# Designing a minibinder against a HipA N-terminal domain-containing protein

The target is a HipA N-terminal domain-containing protein from Pseudomonadota.

Target sequence: MGTLRVWMNGVEVALWDDVRNGSSRLSYVSQWVSSPQSRPLSLSLPLLPEGESHRGNVVNDYFDNLLPDNVTIRNRIRDRFATRSSDTFDLLEAIGRDCVGAVQLLPPAHPPGDVQQIPAV

Starting binder sequence: SREELAKRFEELLAELNERALKEEGSEPFEGVDPEEFLKRVESKKELEDVAIPMSIAPGADGEEAFKLMDEIWEELQ

Here is the predicted structure of the unmutated complex.
Amino acid sequence: MGTLRVWMNGVEVALWDDVRNGSSRLSYVSQWVSSPQSRPLSLSLPLLPEGESHRGNVVNDYFDNLLPDNVTIRNRIRDRFATRSSDTFDLLEAIGRDCVGAVQLLPPAHPPGDVQQIPAV
Amino acid sequence: SREELAKRFEELLAELNERALKEEGSEPFEGVDPEEFLKRVESKKELEDVAIPMSIAPGADGEEAFKLMDEIWEELQ
Repeated sequence: MGTLRVWMNGVEVALWDDVRNGSSRLSYVSQWVSSPQSRPLSLSLPLLPEGESHRGNVVNDYFDNLLPDNVTIRNRIRDRFATRSSDTFDLLEAIGRDCVGAVQLLPPAHPPGDVQQIPAV
Repeated sequence: SREELAKRFEELLAELNERALKEEGSEPFEGVDPEEFLKRVESKKELEDVAIPMSIAPGADGEEAFKLMDEIWEELQ
């Protein structure tokens, strides 16, 4: 069971809890929900009050779409970072800070500082 | 050739930056200089560290990014 903090455009918006038996939960942070800039991560994941959450496949599908479908690419990422598996949560735990779109994923112990740029620079 | 691969690398980065700017308002690869990177790269891991973020960029073809990095590594051998 693991948790990642979801950041959008440098602002923490949600928590993603992944349970190894396939159960998933996404909970929006109340500070984000009450923000004038608030918007959902996806039309399939509308804003909910803190304490309420989206569960199941709708959550899994959202995060799966952040990664390429290609198994060979997933395995290369797994091997590069020695992740537990090539499942979406395990890969994003390793590389979520390097997602180049609006959304980044950081572990709970990570300082809430600036989202990092691509490290190869 | 190395020059051809550097041009493909530059073109791919420009495409990804342009798409990210249009869709997300960001230029995630703005600081990457292909010619300077290729002069400094000493390991396959360094190429993978670039290929991975390129493969997960908005609208990316992840196979293209890894294929290009693999070709670059073969050329540098």

Every structure and effect described here comes from computational prediction, not measurement.

## Binder helices 3 and 4

The first variant makes two substitutions in binder helix 3: P to N at position 53 and I to L at position 56. P53 rests on target I118, and I56 on target I95 and C99. The result is a large gain in predicted affinity, and the variant becomes the running best. N53 lies against target I118 and P119, and L56 against target I95 and D98, while binder E24 loses its hold on target G101 and A102. Removing proline may relax the helix, and leucine may fit better, but neither is tested alone.

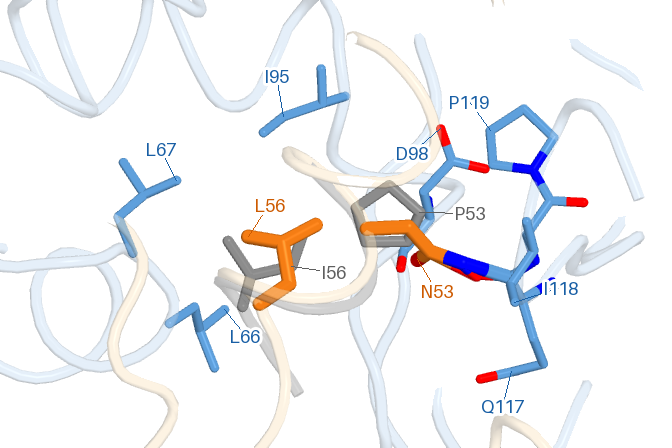
P to N at position 53 and I to L at position 56, with old side chains gray, new ones orange, and target residues, including I95, D98, I118 and P119, blue. Dashes in these pictures mark polar contacts in a single prediction; some don't hold up in repeat predictions, and the text doesn't count them.

In helix 4, E to L at position 63 replaces a glutamate that hydrogen-bonds to target N70 and packs against both it and target I73. The predicted effect on binding is strongly unfavorable, so E63 stays. L63 finds no lasting contact, and the binder sits differently. Leucine cannot make the side-chain hydrogen bond, which may help set the binder's orientation.

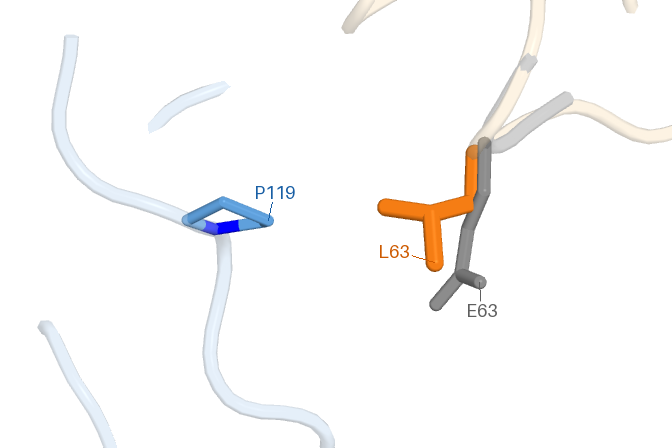
E to L at position 63, with the old binder overlaid on the new pose and target P119 shown.

G to V at position 62 enlarges a helix 4 residue that only grazes target I73. This renders the binder far less potent in the prediction, and G62 is kept. The binder can no longer be placed with confidence, so the reason is uncertain; there may be no room for a branched side chain.

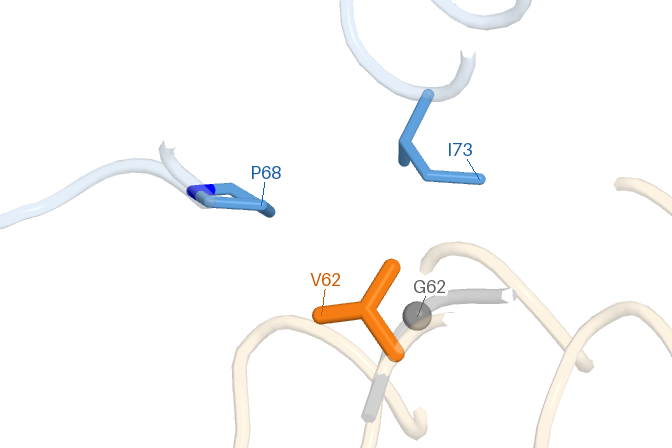
G to V at position 62, near target P68 and I73.

## Around target V121, V100 and N70

V to A at position 32 trims a binder loop residue that lies against target V121. The modelled interaction gains strength over the running best, and A32 is carried forward. Alanine still touches target V121, which binder F9 and V50 now reach too. The smaller side chain may let that valine settle among more hydrophobic partners. Binder K45 also comes close to the like charge of target R80.

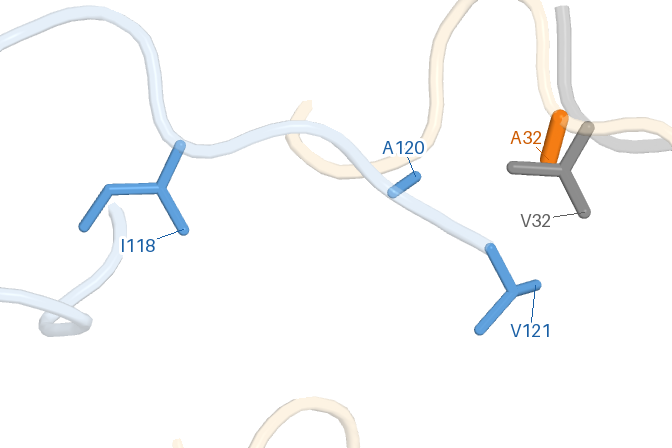
V to A at position 32, near target I118, A120 and V121.

E to F at position 24 changes a helix 1 residue that just brushes target V100 and G101. In this variant, the computed bond with the target is weaker than in the running best, which stands. F24 packs against target G101 and A102, and binder P58 reaches target V100, but binder E63 loses contact with target I73. Accommodating the ring may shift the binder.

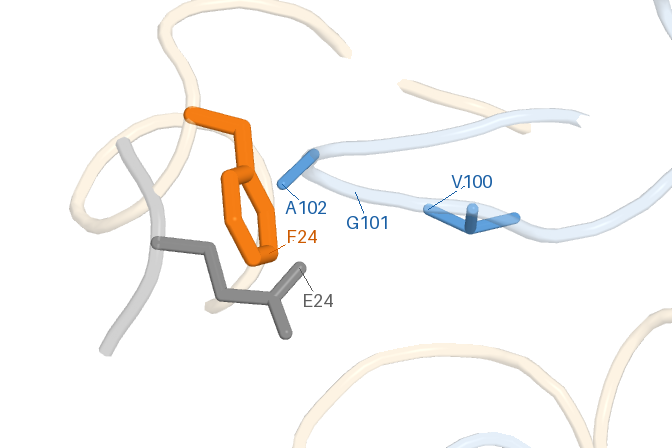
E to F at position 24, near target V100, G101 and A102.

N to F at position 53 comes with L to M at position 56. In the running best, N53 only skims target D98, while L56 rests on target I95 and D98. According to the model, the pair probably lowers affinity greatly, and it is dropped. F53 meets target D98 and I118, and M56 reaches target L67, P68, I95 and V100. Binder E63 again loses target I73, which suggests that the added bulk costs packing elsewhere.

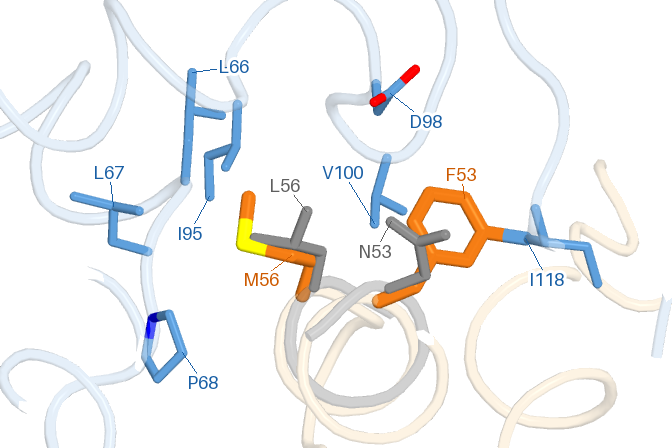
N to F at position 53 and L to M at position 56, near target L67, P68, I95, D98, V100 and I118.

E to D at position 63 shortens the side chain that touches target N70 and I73, while keeping its charge. Predicted affinity shows a large loss, and E63 remains. D63 still hydrogen-bonds to target N70 but loses the packing, and the salt bridge from binder E48 to target R76 disappears. Charge and a hydrogen bond seem insufficient without glutamate's extra methylene.

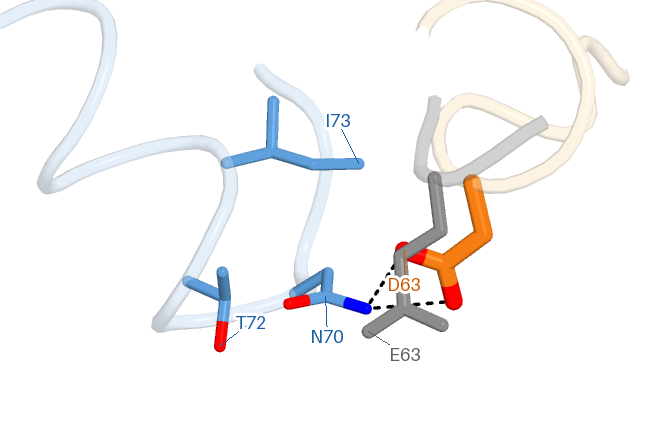
E to D at position 63, near target N70, T72 and I73.

V to T at position 50 is paired with F to I at position 66. V50, in helix 3, touches target V121; F66, in helix 4, lies on target I73 and R76. The prediction for binding is highly unfavorable, and neither is kept. No reliable arrangement of the complex emerges. A hydroxyl in a hydrophobic contact or the loss of a broad ring could each be responsible.

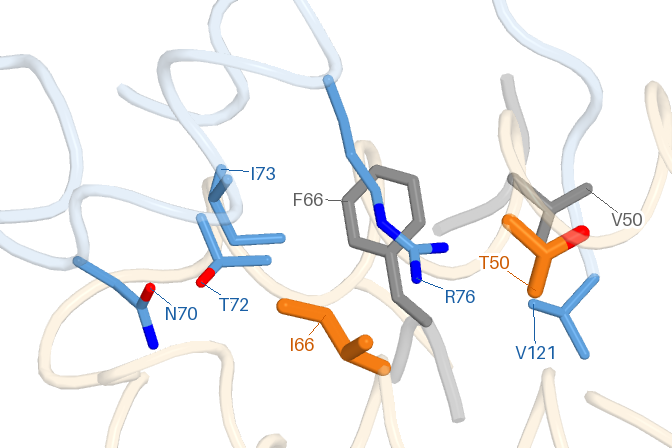
V to T at position 50 and F to I at position 66, near target I73, R76 and V121.

E to L at position 24 accompanies K to E at position 45. E24 scarcely reaches target V100 and G101, while K45, in helix 3, packs against target R80 despite their shared positive charge. The pair renders the binder more potent in the model and joins the running best. L24 packs against target V100 and G101, E45 stays on target R80, and binder R40 gains a hydrogen bond to the backbone of target A120. Hydrophobic packing and relief of repulsion are both plausible causes, and cannot be separated here.

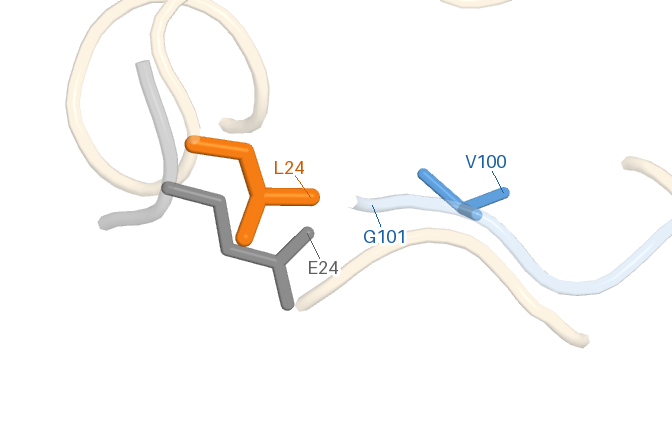
E to L at position 24, near target V100 and G101.

## The target's loops and the helix bearing R76 and R80

L to N at position 13 is combined with D to N at position 33. L13, in helix 1, lightly touches target V121, and loop residue D33 makes a backbone-to-backbone hydrogen bond with it. The predicted interaction loses strength against the running best, so both are set aside. Neither asparagine keeps a steady contact; binder R40 also loses target A120, and binder L56 loses target D98. Because asparagine could make the same backbone bond, an indirect change in the binder's shape seems likely.

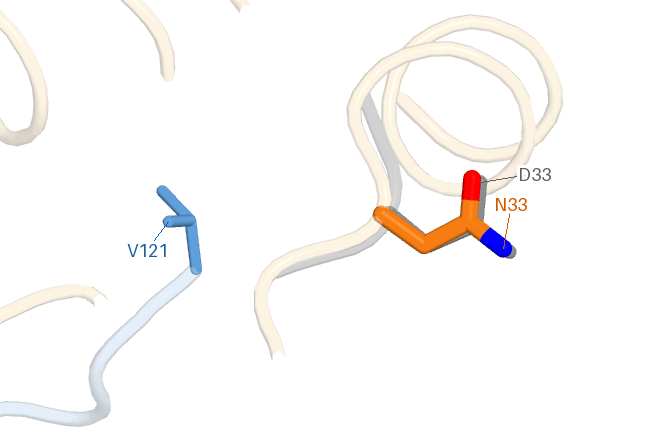
D to N at position 33, near target V121.

L to F at position 24 replaces the leucine lying on target V100 and G101. The modelled bond with the target is far weaker than in the running best, and L24 stays. F24 touches the same residues, and binder P58 gains target V100, so the contacts do not explain the drop. Phenylalanine has now fared worse than both glutamate and leucine, suggesting that a rigid ring suits this site poorly.

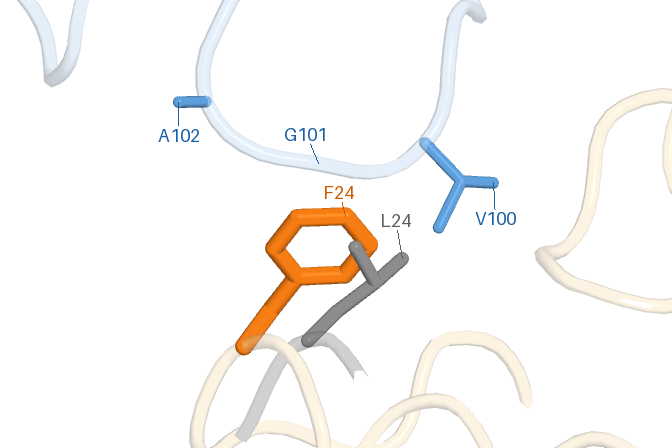
L to F at position 24, near target V100, G101 and A102.

E to N at position 63 and F to Y at position 66 both alter helix 4, where E63 meets target N70 and I73, and F66 meets target I73 and R76. The model indicates that the pair probably lowers affinity sharply, and it is not adopted. Y66 keeps the ring's contacts, while N63 keeps only the hydrogen bond, and binder I52 trades target I95 for F81. The resemblance to D63 points to lost reach, though tyrosine's hydroxyl may contribute.

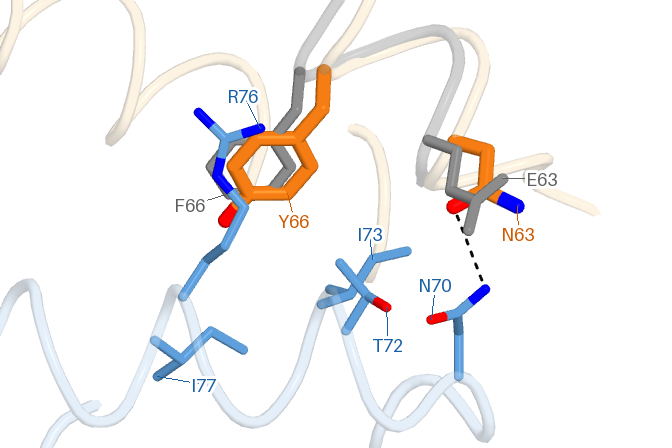
E to N at position 63 and F to Y at position 66, near target N70, I73 and R76.

In helix 3, D to Q at position 49 comes with V to F at position 50. D49 forms a salt bridge with target R80, and V50 touches target V121. The variant shows a large loss of predicted affinity and is discarded. Q49 hydrogen-bonds to target R80 and D98, and F50 stays on target V121, but binder F9 and R40 lose target V121 and A120, respectively. The missing charge pair, crowding by the ring, or both may be the cause.

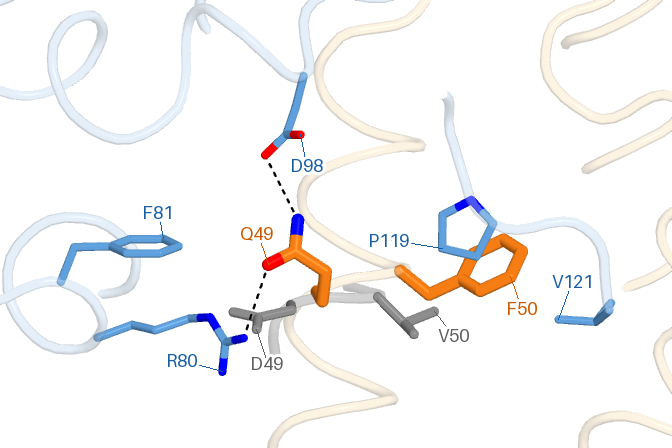
D to Q at position 49 and V to F at position 50, near target R80, D98 and V121.

F to V at position 9 is joined by S to V at position 55. F9, in helix 1, rests on target V121, and S55, in helix 3, grazes target P68 and I73. The computed effect on binding is very unfavorable, leaving the running best unchanged. The complex is too uncertain for contacts to be read. Valine might leave a cavity at position 9 or crowd the interface at position 55.

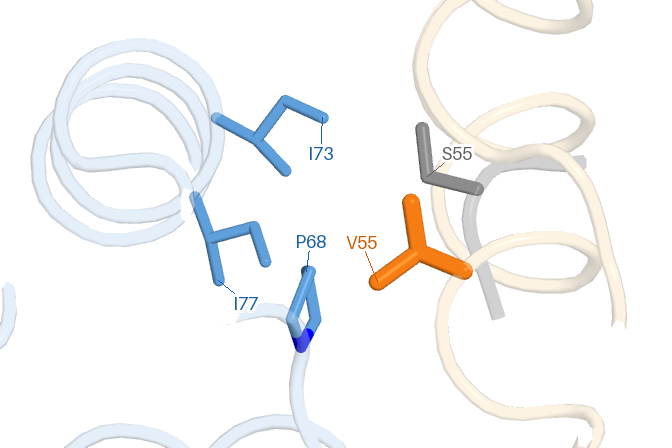
S to V at position 55, near target P68, I73 and I77.

## Binder loops and aromatic side chains

E to P at position 30 alters a loop residue with no regular target contact. The binder is predicted to be about as potent as before, and E30 is retained. P30 makes no steady contact either, and the loop appears to tolerate its rigidity.

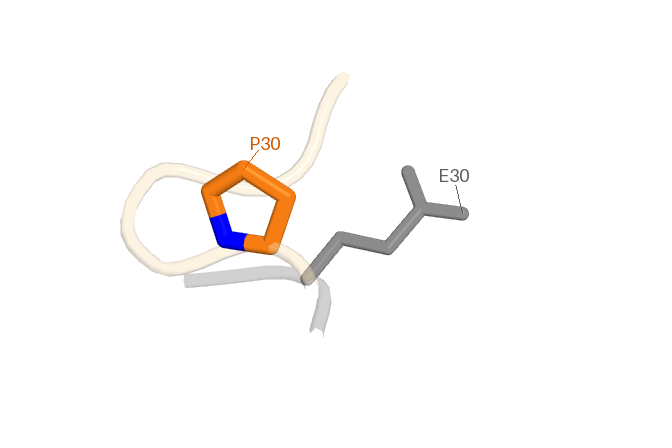
E to P at position 30, with no target residue near enough to show.

E to T at position 42 changes another loop residue without a lasting partner on the target. The modelled interaction roughly keeps the strength of the running best, which stands. T42 also stays clear of the target, probably explaining why the lost charge matters little.

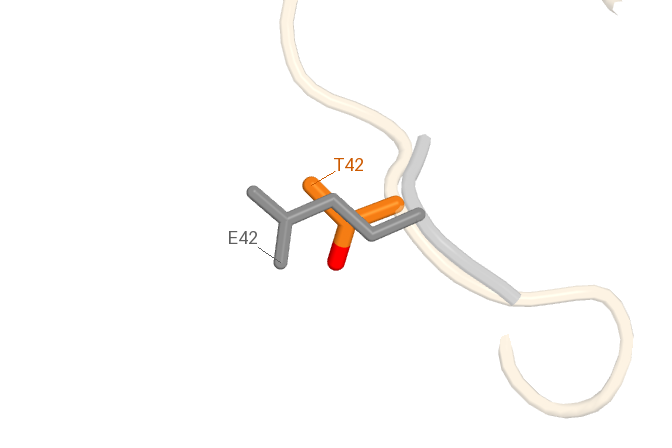
E to T at position 42, with no target residue close enough to appear.

F to H at position 9 and F to M at position 66 replace the rings on target V121 and on target I73 and R76, respectively. The predicted bond is much weaker than in the running best, and both phenylalanines stay. M66 keeps the same partners, but H9 hardly reaches target V121. Binder L13 and F29 take over from A32 and F37 around that valine, and binder R40 loses its hydrogen bond. Polar histidine may disturb this cluster, although methionine could also pack less well than a ring.

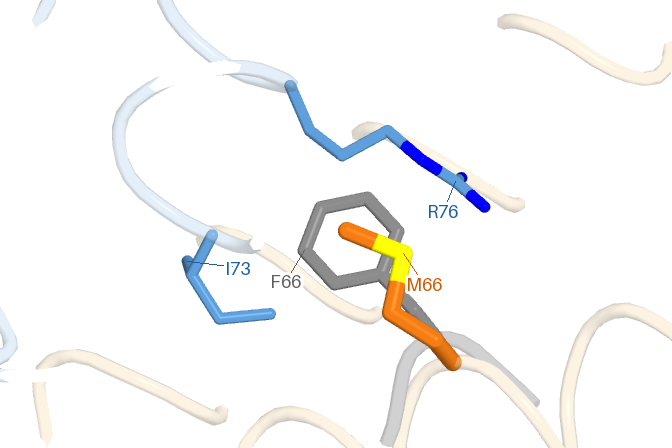
F to M at position 66, near target I73 and R76.

A to I at position 32 and A to Q at position 57 enlarge two loop residues. A32 sits against target V121, and A57 brushes target V100. By the model's estimate, the pair probably lowers affinity, and it is not kept. I32 still touches target V121, while Q57 has no steady partner. Binder L24, R40 and I52 lose target V100, A120 and I95, respectively. This fits the earlier preference for a small residue at position 32, though Q57 may share the responsibility.

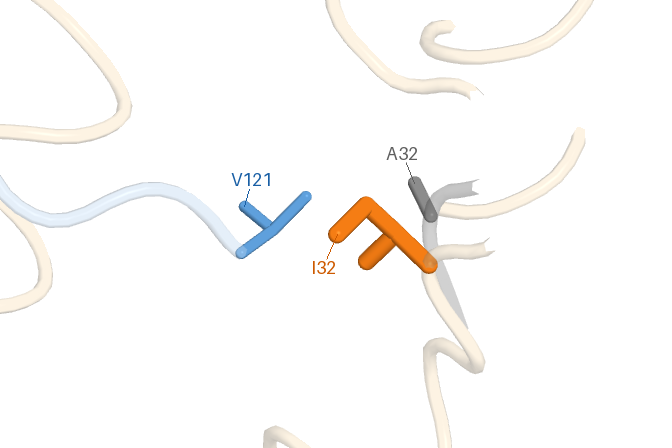
A to I at position 32, near target V121.

## The whole interface

The best design overall carries E to L at position 24, V to A at position 32, K to E at position 45, P to N at position 53 and I to L at position 56. It is predicted to bind far better than the starting design, with a confidently modelled interface.

Final binder sequence: SREELAKRFEELLAELNERALKELGSEPFEGADPEEFLKRVESKEELEDVAINMSLAPGADGEEAFKLMDEIWEELQ

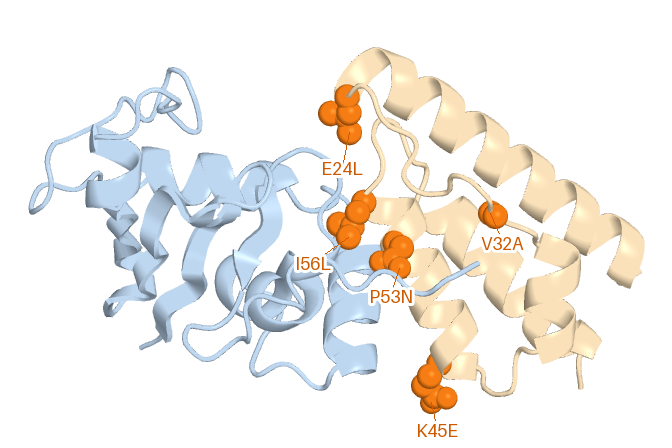
The final complex, with the target pale blue, the binder pale orange and side chains that differ from the start as orange spheres.

The predictions favor acidic residues facing the target's arginines: binder E48 and D70 pair with target R76, and binder D49 with target R80, with binder E45 alongside. Binder position 63 calls for glutamate, which both hydrogen-bonds to target N70 and reaches target I73. Binder F66 and I52 supply the neighboring hydrophobic packing, although F66 is only ever changed alongside another residue and I52 is untested.

Around target V121, the predictions favor a hydrophobic cluster of binder F9, F37 and V50 with a small A32, supported by hydrogen bonds from binder D33 and R40 to the target backbone. Binder L24 on target V100 and G101, binder L56 on target I95 and D98, and binder N53 on target I118 are also favored, though each arrives as part of a pair.

The predictions argue against phenylalanine at binder position 24, valine at 62, and a shorter or nonpolar residue at 63. Less directly, they discourage added bulk at 53 and 56, loss of the charge at 49, and polar or oversized residues around target V121. Extra contacts alone do not raise predicted affinity; this target appears to want side chains that fit while leaving the neighboring interactions intact.